# Side-chain substitutions in a minibinder against a Streptomyces ANTAR domain-containing protein

Target sequence: MHWSTEPARADDVITRVQSVIASKATLEIAKGMIAQYADTTITEAAQLLTAYARQRRLRLTDTVQALVTRGMNPAAVVEAKPRT

Starting binder sequence: SNEEEKRKEKIASLFAEMLEAAENNDEETFRKTLRKLKKLHEKYQKNGIELSPRLSYLVTIFIREFSSPDAFEDFAELVKDAKDQQ

A model of the two together, with the target as the first chain:
């Protein structure tokens, strides 16, 4: 019988989804901060943010959290130089 | 009761499928599964079936945040990034 496992798994999945939703909200805030600073679209801000994290080998969520908590200035993302 | 738990398990299975789709970069499966979630949610609302307040809120917010054409890229990145947090 696997009954006792099914409820725990459902709760675990729901908890993971709650975490992803919270991270999405923070990501949208960070995109807005970049877009406002650079006077660009949200789409371009997302591209800058993703490129910055990828180039620096940082987790996207760590970069986003640093921006939202003011541990990092949007200028760092916008003025970063992409490399080949 | 038993019906509430079965509805919760159904919703959780759709979420689990979308989480797996994100890990596999499978946008097609994500979109198909999201449509199933939307239809299920609409069915519950139309028939006066109440999910728990937390689950109802979660489903509503998820649909709102992840229905846009560009949302899969965000979802996939966030899912993979959360997995690497450990």
């Amino acid at each position: 019988m696997h009954w006792s496992t099914e409820p725990a798994r459902a709760d675990d999945v729901i908890t993971r989804v709650q975490s992803v939703i919270a991270s999405k909200a923070t990501l949208e805030i960070a995109k807005g901060m970049i877009a406002q600073y650079a006077d660009t679209t949200i789409t371009e801000a997302a591209q800058l943010l993703t490129a910055y994290a990828r180039q620096r080998r940082l987790r996207l969520t760590d970069t986003v959290q640093a921006l939202v908590t003011r541990g990092m200035n949007p200028a760092a993302v916008v003025e970063a130089k992409p490399r080949t | 009761s038993n019906e509430e738990e079965k509805r919760k398990e159904k919703i959780a299975s759709l979420f689990a499928e979308m989480l797996e789709a994100a890990e596999n970069n499978d946008e097609e499966t994500f979109r198909k599964t999201l449509r199933k979630l939307k239809k299920l949610h609409e069915k519950y609302q139309k028939n006066g079936i109440e999910l728990s307040p937390r689950l109802s809120y979660l489903v509503t917010i998820f649909i709102r945040e992840f229905s846009s054409p560009d949302a899969f890229e965000d979802f996939a990145e966030l899912v993979k990034d959360a997995k690497d947090q450990q």

The site on the ANTAR domain-containing protein was mostly helical. Binder helices 1 and 3 lay against a nonpolar stripe formed by target V13, I14, V17, V20 and I21, flanked by charged residues. Helix 4 reached target S23, K24 and L27, and the R59–T61 segment.

All structures and effects described here came from computation, not experiment. At each step, a script made substitutions in the incumbent, the best binder so far, and they were carried forward only if the variant outperformed it.

## 1. L58H, F66D and Q85N

Binder L58 had packed against target I14, V17, Q18 and I21, F66 had covered target V20 and K24, and Q85 had hydrogen-bonded to target T61. The substitutions were predicted to be deleterious. H58 kept its partners except I14, but D66 and N85 made no steady contact, and binder D74 lost its salt bridge to target K24. Removing the ring from V20 was a plausible cost.

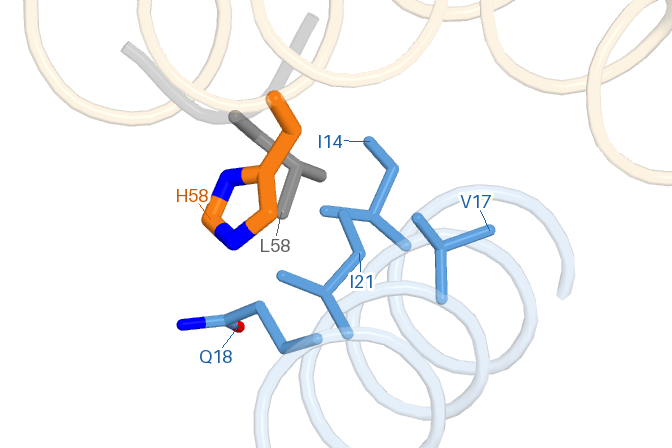
L58H beside target I14, V17, Q18 and I21, with the old side chain gray, the new one orange and target residues blue. Only one of the repeated predictions is pictured each time, with dashes for its possible hydrogen bonds; the description keeps to bonds found in a majority of the models.

## 2. E23K, F66D and E77V

Binder E23 had formed a salt bridge with target R16, while F66 rested on target V20 and K24, and E77 on target L60. The modelled interaction got weaker. K23 and D66 had no stable partners, and V77 only grazed L60. A lysine facing an arginine probably compounded the loss of the ring.

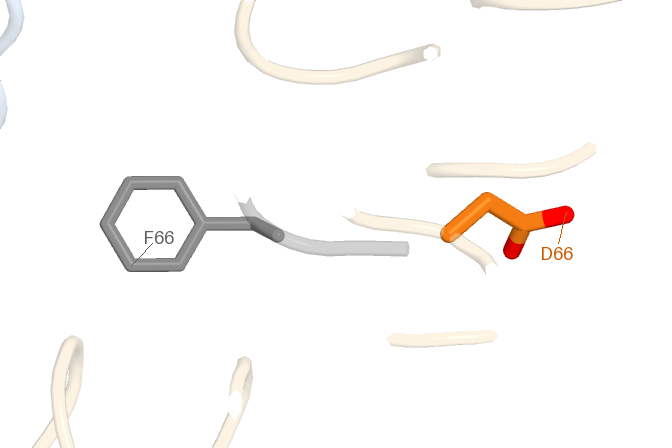
F66D, with the old binder laid onto the new pose and no target residue close enough to draw.

## 3. E65M, L78Q and D84E

Binder E65 had skimmed target K24, L78 had packed against target S23, K24 and L27, and D84 had made a backbone hydrogen bond to target R59. This variant was predicted to bind more weakly. M65 gained packing and E84 a salt bridge, but Q78 traded L27 for hydrogen bonds, and binder D74 lost target L27 and K31. Position 78 may have been too greasy a setting for an amide.

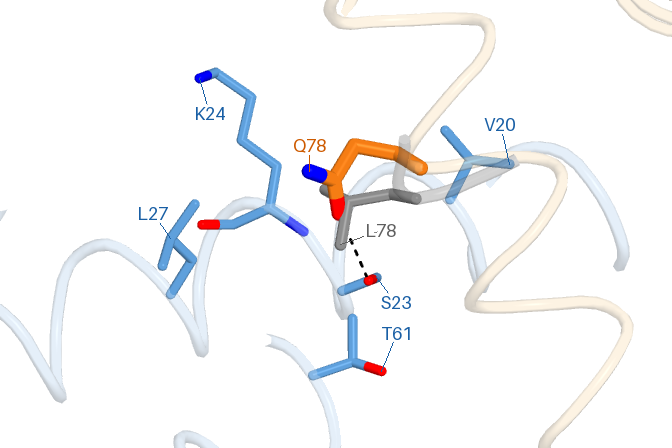
L78Q among target V20, S23, K24 and L27.

## 4. F66D and F75R

Both binder phenylalanines had packed on target V20, and F66 also on target K24. Replacing them was predicted to be harmful. R75 still reached V20, whereas D66 made no lasting contact. Charged groups were probably poor substitutes around an exposed valine.

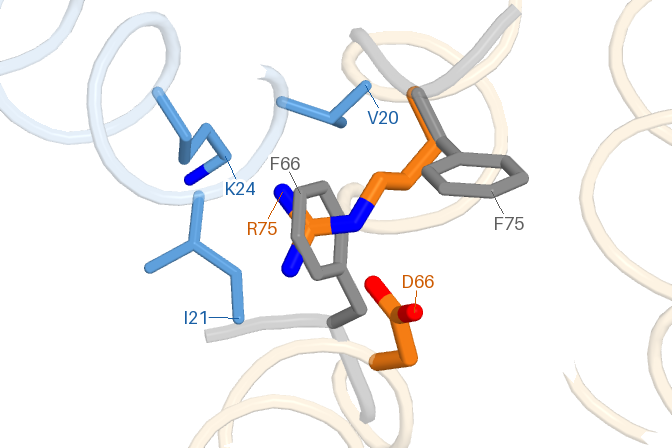
F75R and F66D near target V20, I21 and K24.

## 5. F15H and F62N

Binder F15 and F62 had shared target V17, with F62 also touching target I21. The modelled interaction weakened. H15 stayed on V17, but N62 retained only I21. Smaller, more polar side chains likely buried the stripe less well.

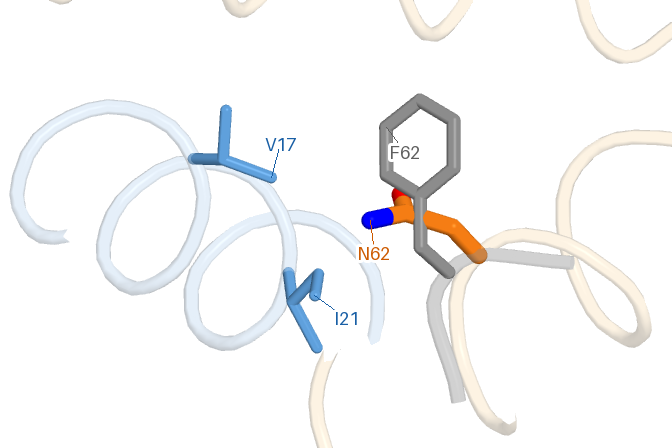
F62N beside target V17 and I21.

## 6. L19Y and L55K

Binder L19 had lain against target R16 and V17, and L55 against target I14. The pair was predicted to be deleterious. K55 kept I14, while Y19 left V17 and hydrogen-bonded to the backbone of target V13. Binder A16 and L58 also lost contacts, suggesting that the bulkier tyrosine disturbed neighbouring packing.

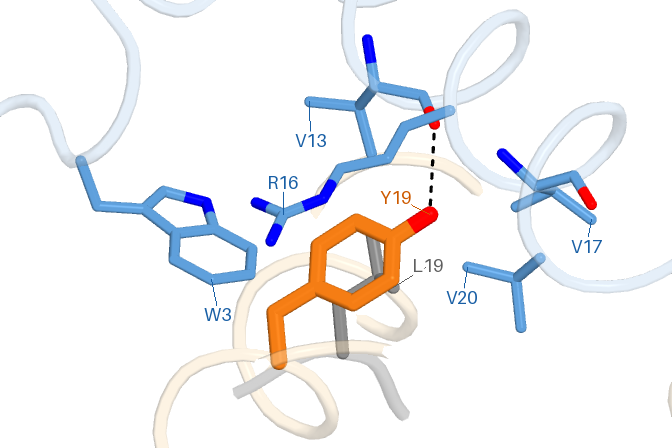
L19Y near target V13, R16 and V17.

## 7. E9D, K46R and Q85S

Binder E9 had brushed target P7, K46 had no steady partner, and Q85 had hydrogen-bonded to target T61. The predicted effect was neutral. D9 and S85 made only glancing contacts and R46 no stable one, so the bond from Q85 appeared dispensable.

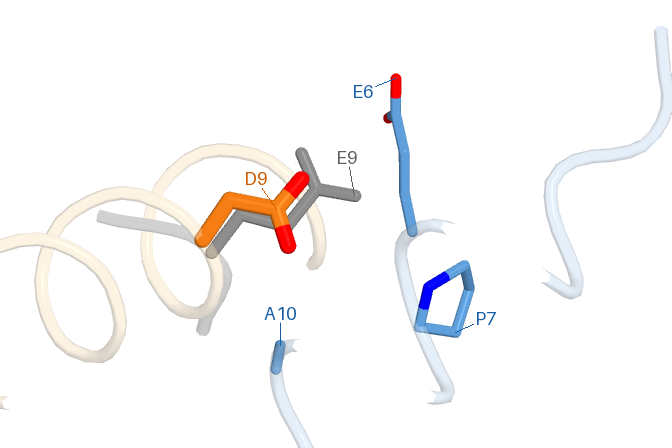
E9D near target E6, P7 and A10.

## 8. E65D and E77Q

Binder E65 had only skimmed target K24, and E77 had packed on target L60. These substitutions were predicted to be beneficial, and the variant became the incumbent. D65 lightly touched target I21 and K24, and Q77 stayed on L60. The contacts did not explain the gain, although an uncharged amide may have been easier to bury against leucine.

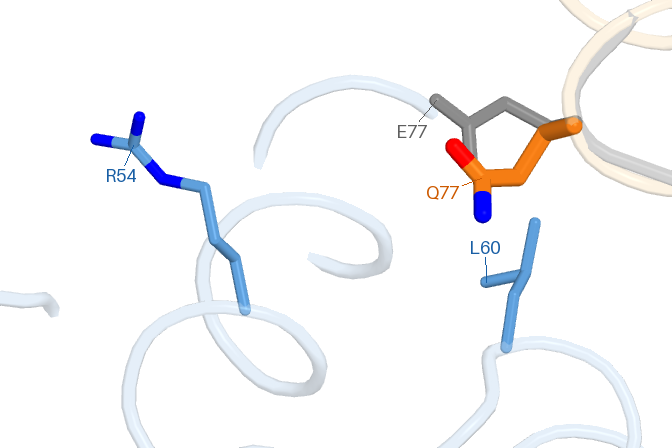
E77Q beside target R54 and L60.

## 9. E5L, E9S and F62K

Binder E5 and E9 had grazed the target around P7, while F62 covered target V17 and I21. Weaker binding was predicted. L5 and S9 lost touch with the target, and K62 still reached both of the ring's partners. Lysine's methylenes could preserve contact, but its charge probably suited this nonpolar surface poorly.

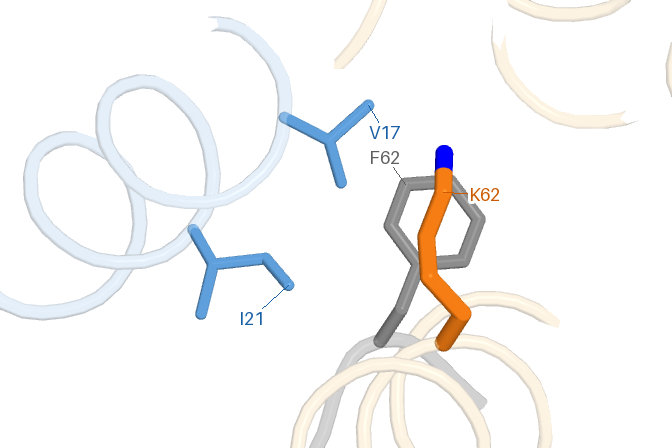
F62K against target V17 and I21.

## 10. L55Q and D65S

Binder L55 had packed on target I14, and D65 had brushed target I21 and K24. The changes were predicted to be harmless, without offering a gain. Q55 merely grazed I14, and S65 grazed K24. Neither the leucine's packing nor the acid's charge seemed essential.

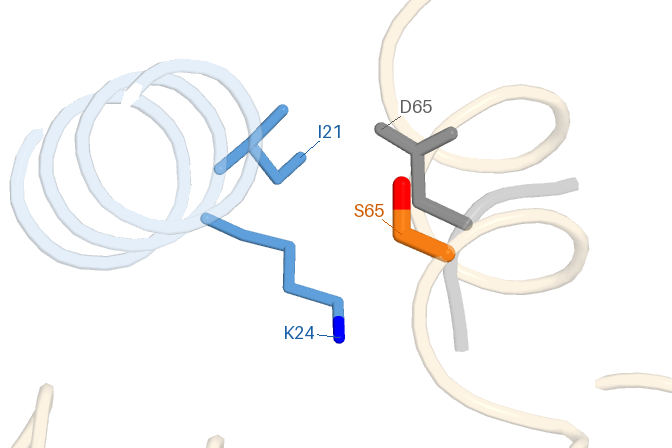
D65S near target I21 and K24.

## 11. R54Q and D81Q

In the incumbent, binder R54 had hydrogen-bonded to target Q18, and D81 to the backbone of target L60 and T61. The modelled interaction became weaker. Q54 found no steady partner, and Q81 kept the bond to L60 but lost T61. A short carboxylate can accept hydrogen bonds from consecutive backbone amides, an arrangement the longer glutamine probably could not match.

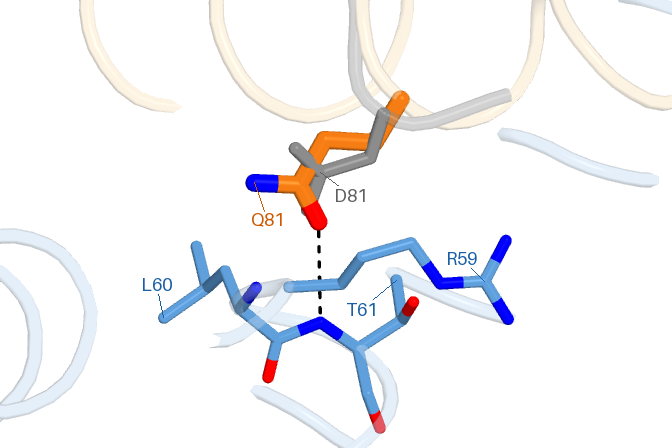
D81Q beside target R59, L60 and T61.

## 12. E5Y and F75I

Binder E5 had scarcely reached target P7, and F75 had packed on target V20. Predicted binding was essentially unchanged. Y5 settled on P7 and I75 maintained contact with V20, although some packing elsewhere on the stripe was lost. Position 75 apparently did not need a ring.

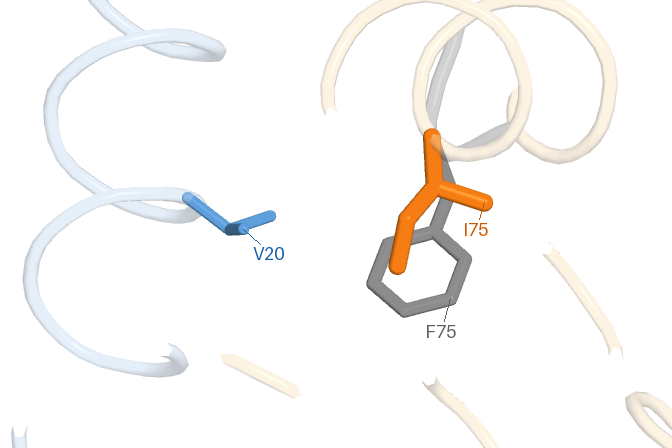
F75I against target V20.

## 13. F62A and L78W

Binder F62 had covered target V17 and I21, and L78 had contacted target V20, S23, K24 and L27. This combination was predicted to be strongly deleterious. A62 hardly reached I21, and W78 left K24 and L27 for target T61. Binder Q77 and D81 also lost contacts with target L60. The alanine probably left a gap, while the tryptophan may have crowded helix 4.

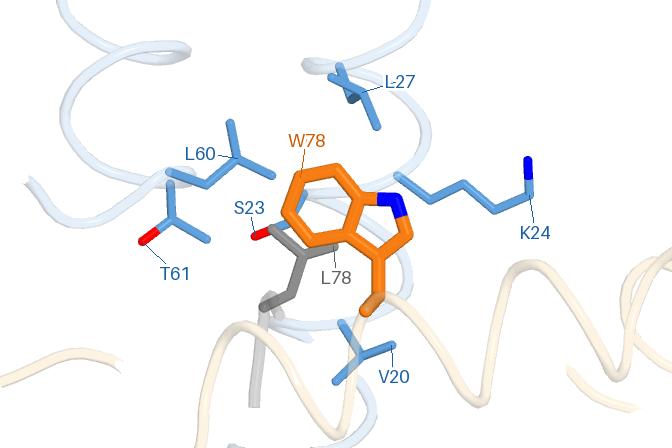
L78W among target V20, S23, K24, L27, L60 and T61.

## 14. R54E, D65V and L78I

Binder R54 had hydrogen-bonded to target Q18, D65 had brushed target I21 and K24, and L78 had packed from target V20 to L27. The modelled interaction got stronger, and this variant replaced the incumbent. E54 had no steady contact, V65 packed on K24, and I78 held V20, S23 and K24 while releasing L27. Nonpolar packing along the stem of K24 may have helped, though no substitution was tested alone.

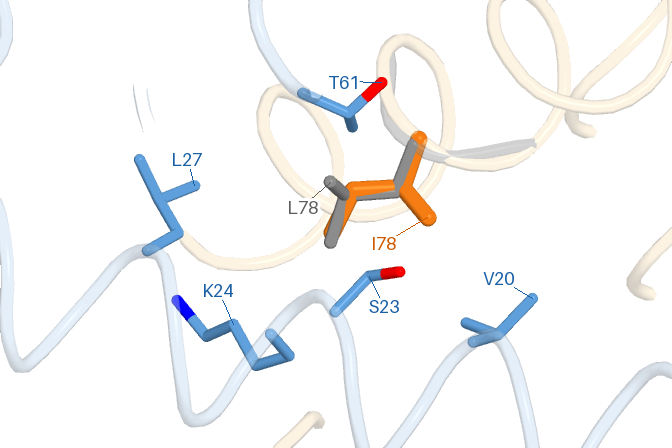
L78I among target V20, S23, K24 and L27.

## 15. E9N, L58T and Q85A

Binder E9 had grazed the target from T5 to A10, L58 had packed on target V17, Q18 and I21, and Q85 now rested on target R59. The variant was predicted to bind more tightly and was carried forward. N9 brushed A10, A85 stayed on R59, and T58 gave up V17 and I21 but hydrogen-bonded to Q18. That polar pairing may have contributed, as may the removal of an acid near target E6.

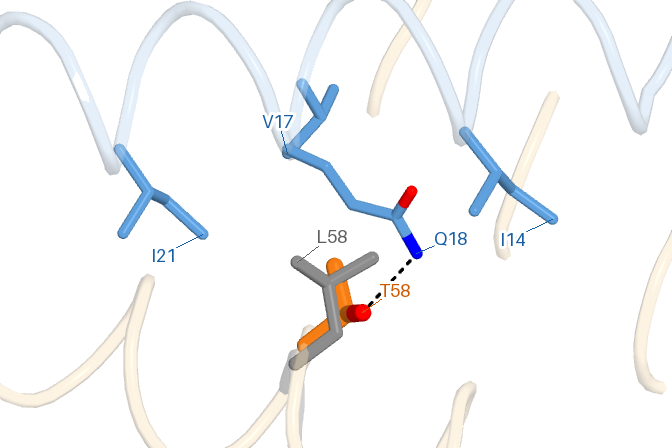
L58T near target I14, V17, Q18 and I21.

## 16. K8R, A12H and L55H

Binder K8 had formed a salt bridge with target D11 and, like L55, packed on target I14, while A12 touched target A10 and V13. The set was predicted to be neutral. R8 lost its contacts, H12 kept A10, and H55 kept I14. New packing by binder F15 and T58 may have offset the missing salt bridge.

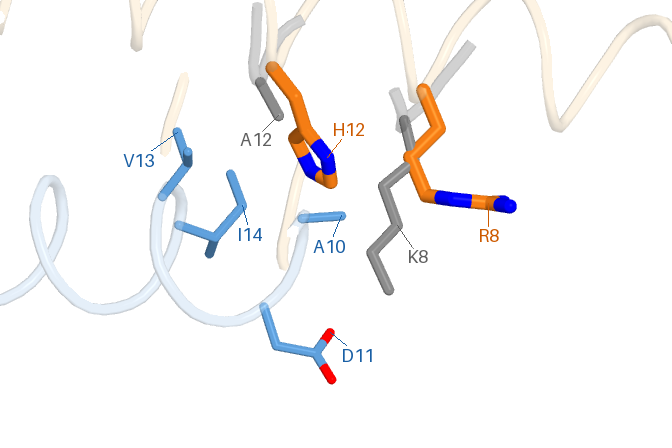
A12H and K8R near target A10, D11, V13 and I14.

## 17. A12Q, F62E and D84N

Binder A12 had touched target A10 and V13, F62 had covered target V17 and I21, and D84 had by now formed a salt bridge with target R59. The predicted effect was severely harmful. No reliable binding arrangement emerged, so new contacts could not be assigned. A carboxylate against the nonpolar stripe was the likeliest cause, given the earlier variants at position 62.

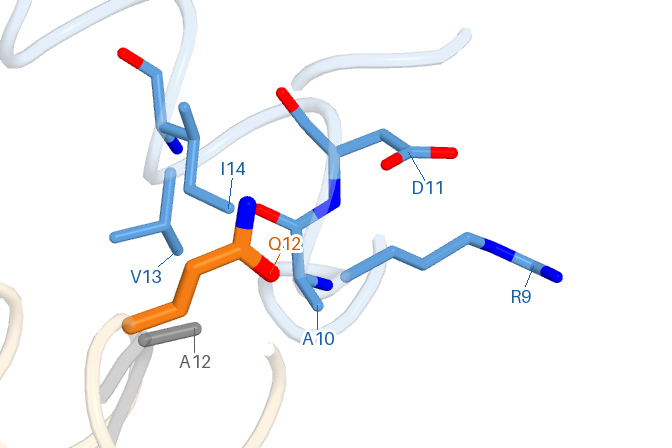
A12Q near target A10, V13 and I14, with the variant laid onto the earlier design's pose.

## 18. F15Y, D81T and A85L

Binder F15 had packed on target V17, D81 had hydrogen-bonded to target L60 and T61, and A85 had rested on target R59. The modelled interaction became much weaker. Y15 extended its packing to target V13 and I14, but T81 only packed on L60, L85 hardly reached R59, and binder D84 lost its salt bridge. As in step 11, disrupting the aspartate's hydrogen bonds probably mattered.

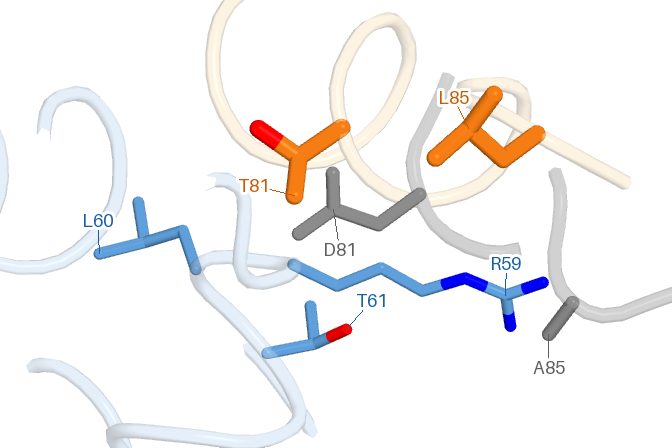
D81T and A85L beside target R59, L60 and T61.

## 19. A12E, E23T and Q86R

Binder A12 had packed on target A10 and V13, E23 had paired with target R16, and Q86 had no stable contact. The substitutions were predicted to be deleterious. E12 shifted to target I14, T23 and R86 had no steady partners, and binder K8 lost target D11 and I14. Because the K8 contacts had been expendable in step 16, the broken bridge to R16 or an acid near D11 was the likelier cost.

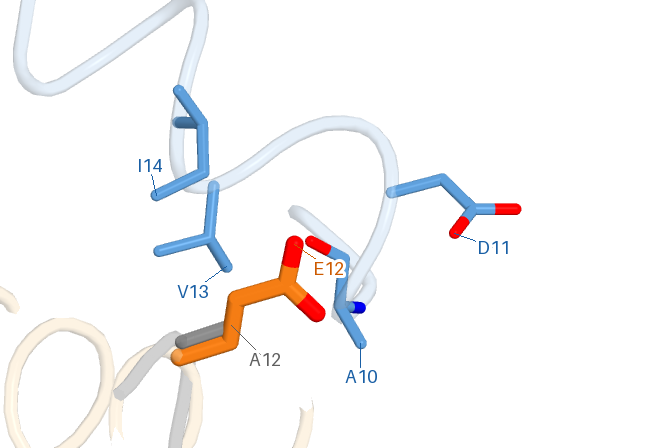
A12E near target A10, D11, V13 and I14.

## The best design and the preferences of the site

The best design was the incumbent from step 15: SNEEEKRKNKIASLFAEMLEAAENNDEETFRKTLRKLKKLHEKYQKNGIELSPELSYTVTIFIRVFSSPDAFEDFAQIVKDAKDAQ

It differed from the start by E9N, R54E, L58T, E65V, E77Q, L78I and Q85A, and was predicted to be a far better binder, with a confidently modelled interface. In this complex, binder E54 joined T58 in hydrogen bonding to target Q18.

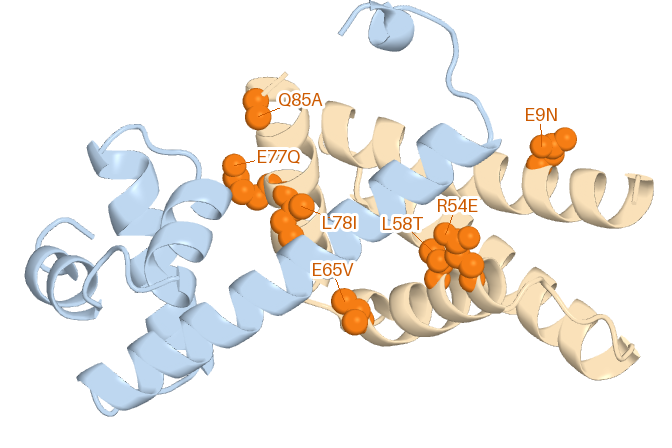
The final complex, with the target pale blue, the binder pale orange and side chains that differ from the start as orange spheres.

Because substitutions always came in groups, preferences at single positions remained inferences. The predictions favored a nonpolar core, with binder F15 and F62 over target V17, F62 also on target I21, and F66 on target V20 and K24. They favored a medium-sized aliphatic residue at binder position 78 and tolerated phenylalanine or isoleucine at 75. Around this core, they favored binder D81 against the backbone of target L60 and T61, and an acid at binder position 23 facing target R16. Threonine at 58, valine at 65 and glutamine at 77 accompanied gains, while binder positions 5, 9, 55 and 85 accepted some variation.

The changes to avoid, according to the predictions, were small or polar residues at binder position 62, aspartate at 66, glutamine or tryptophan at 78, and loss of the acids at 23 and 81.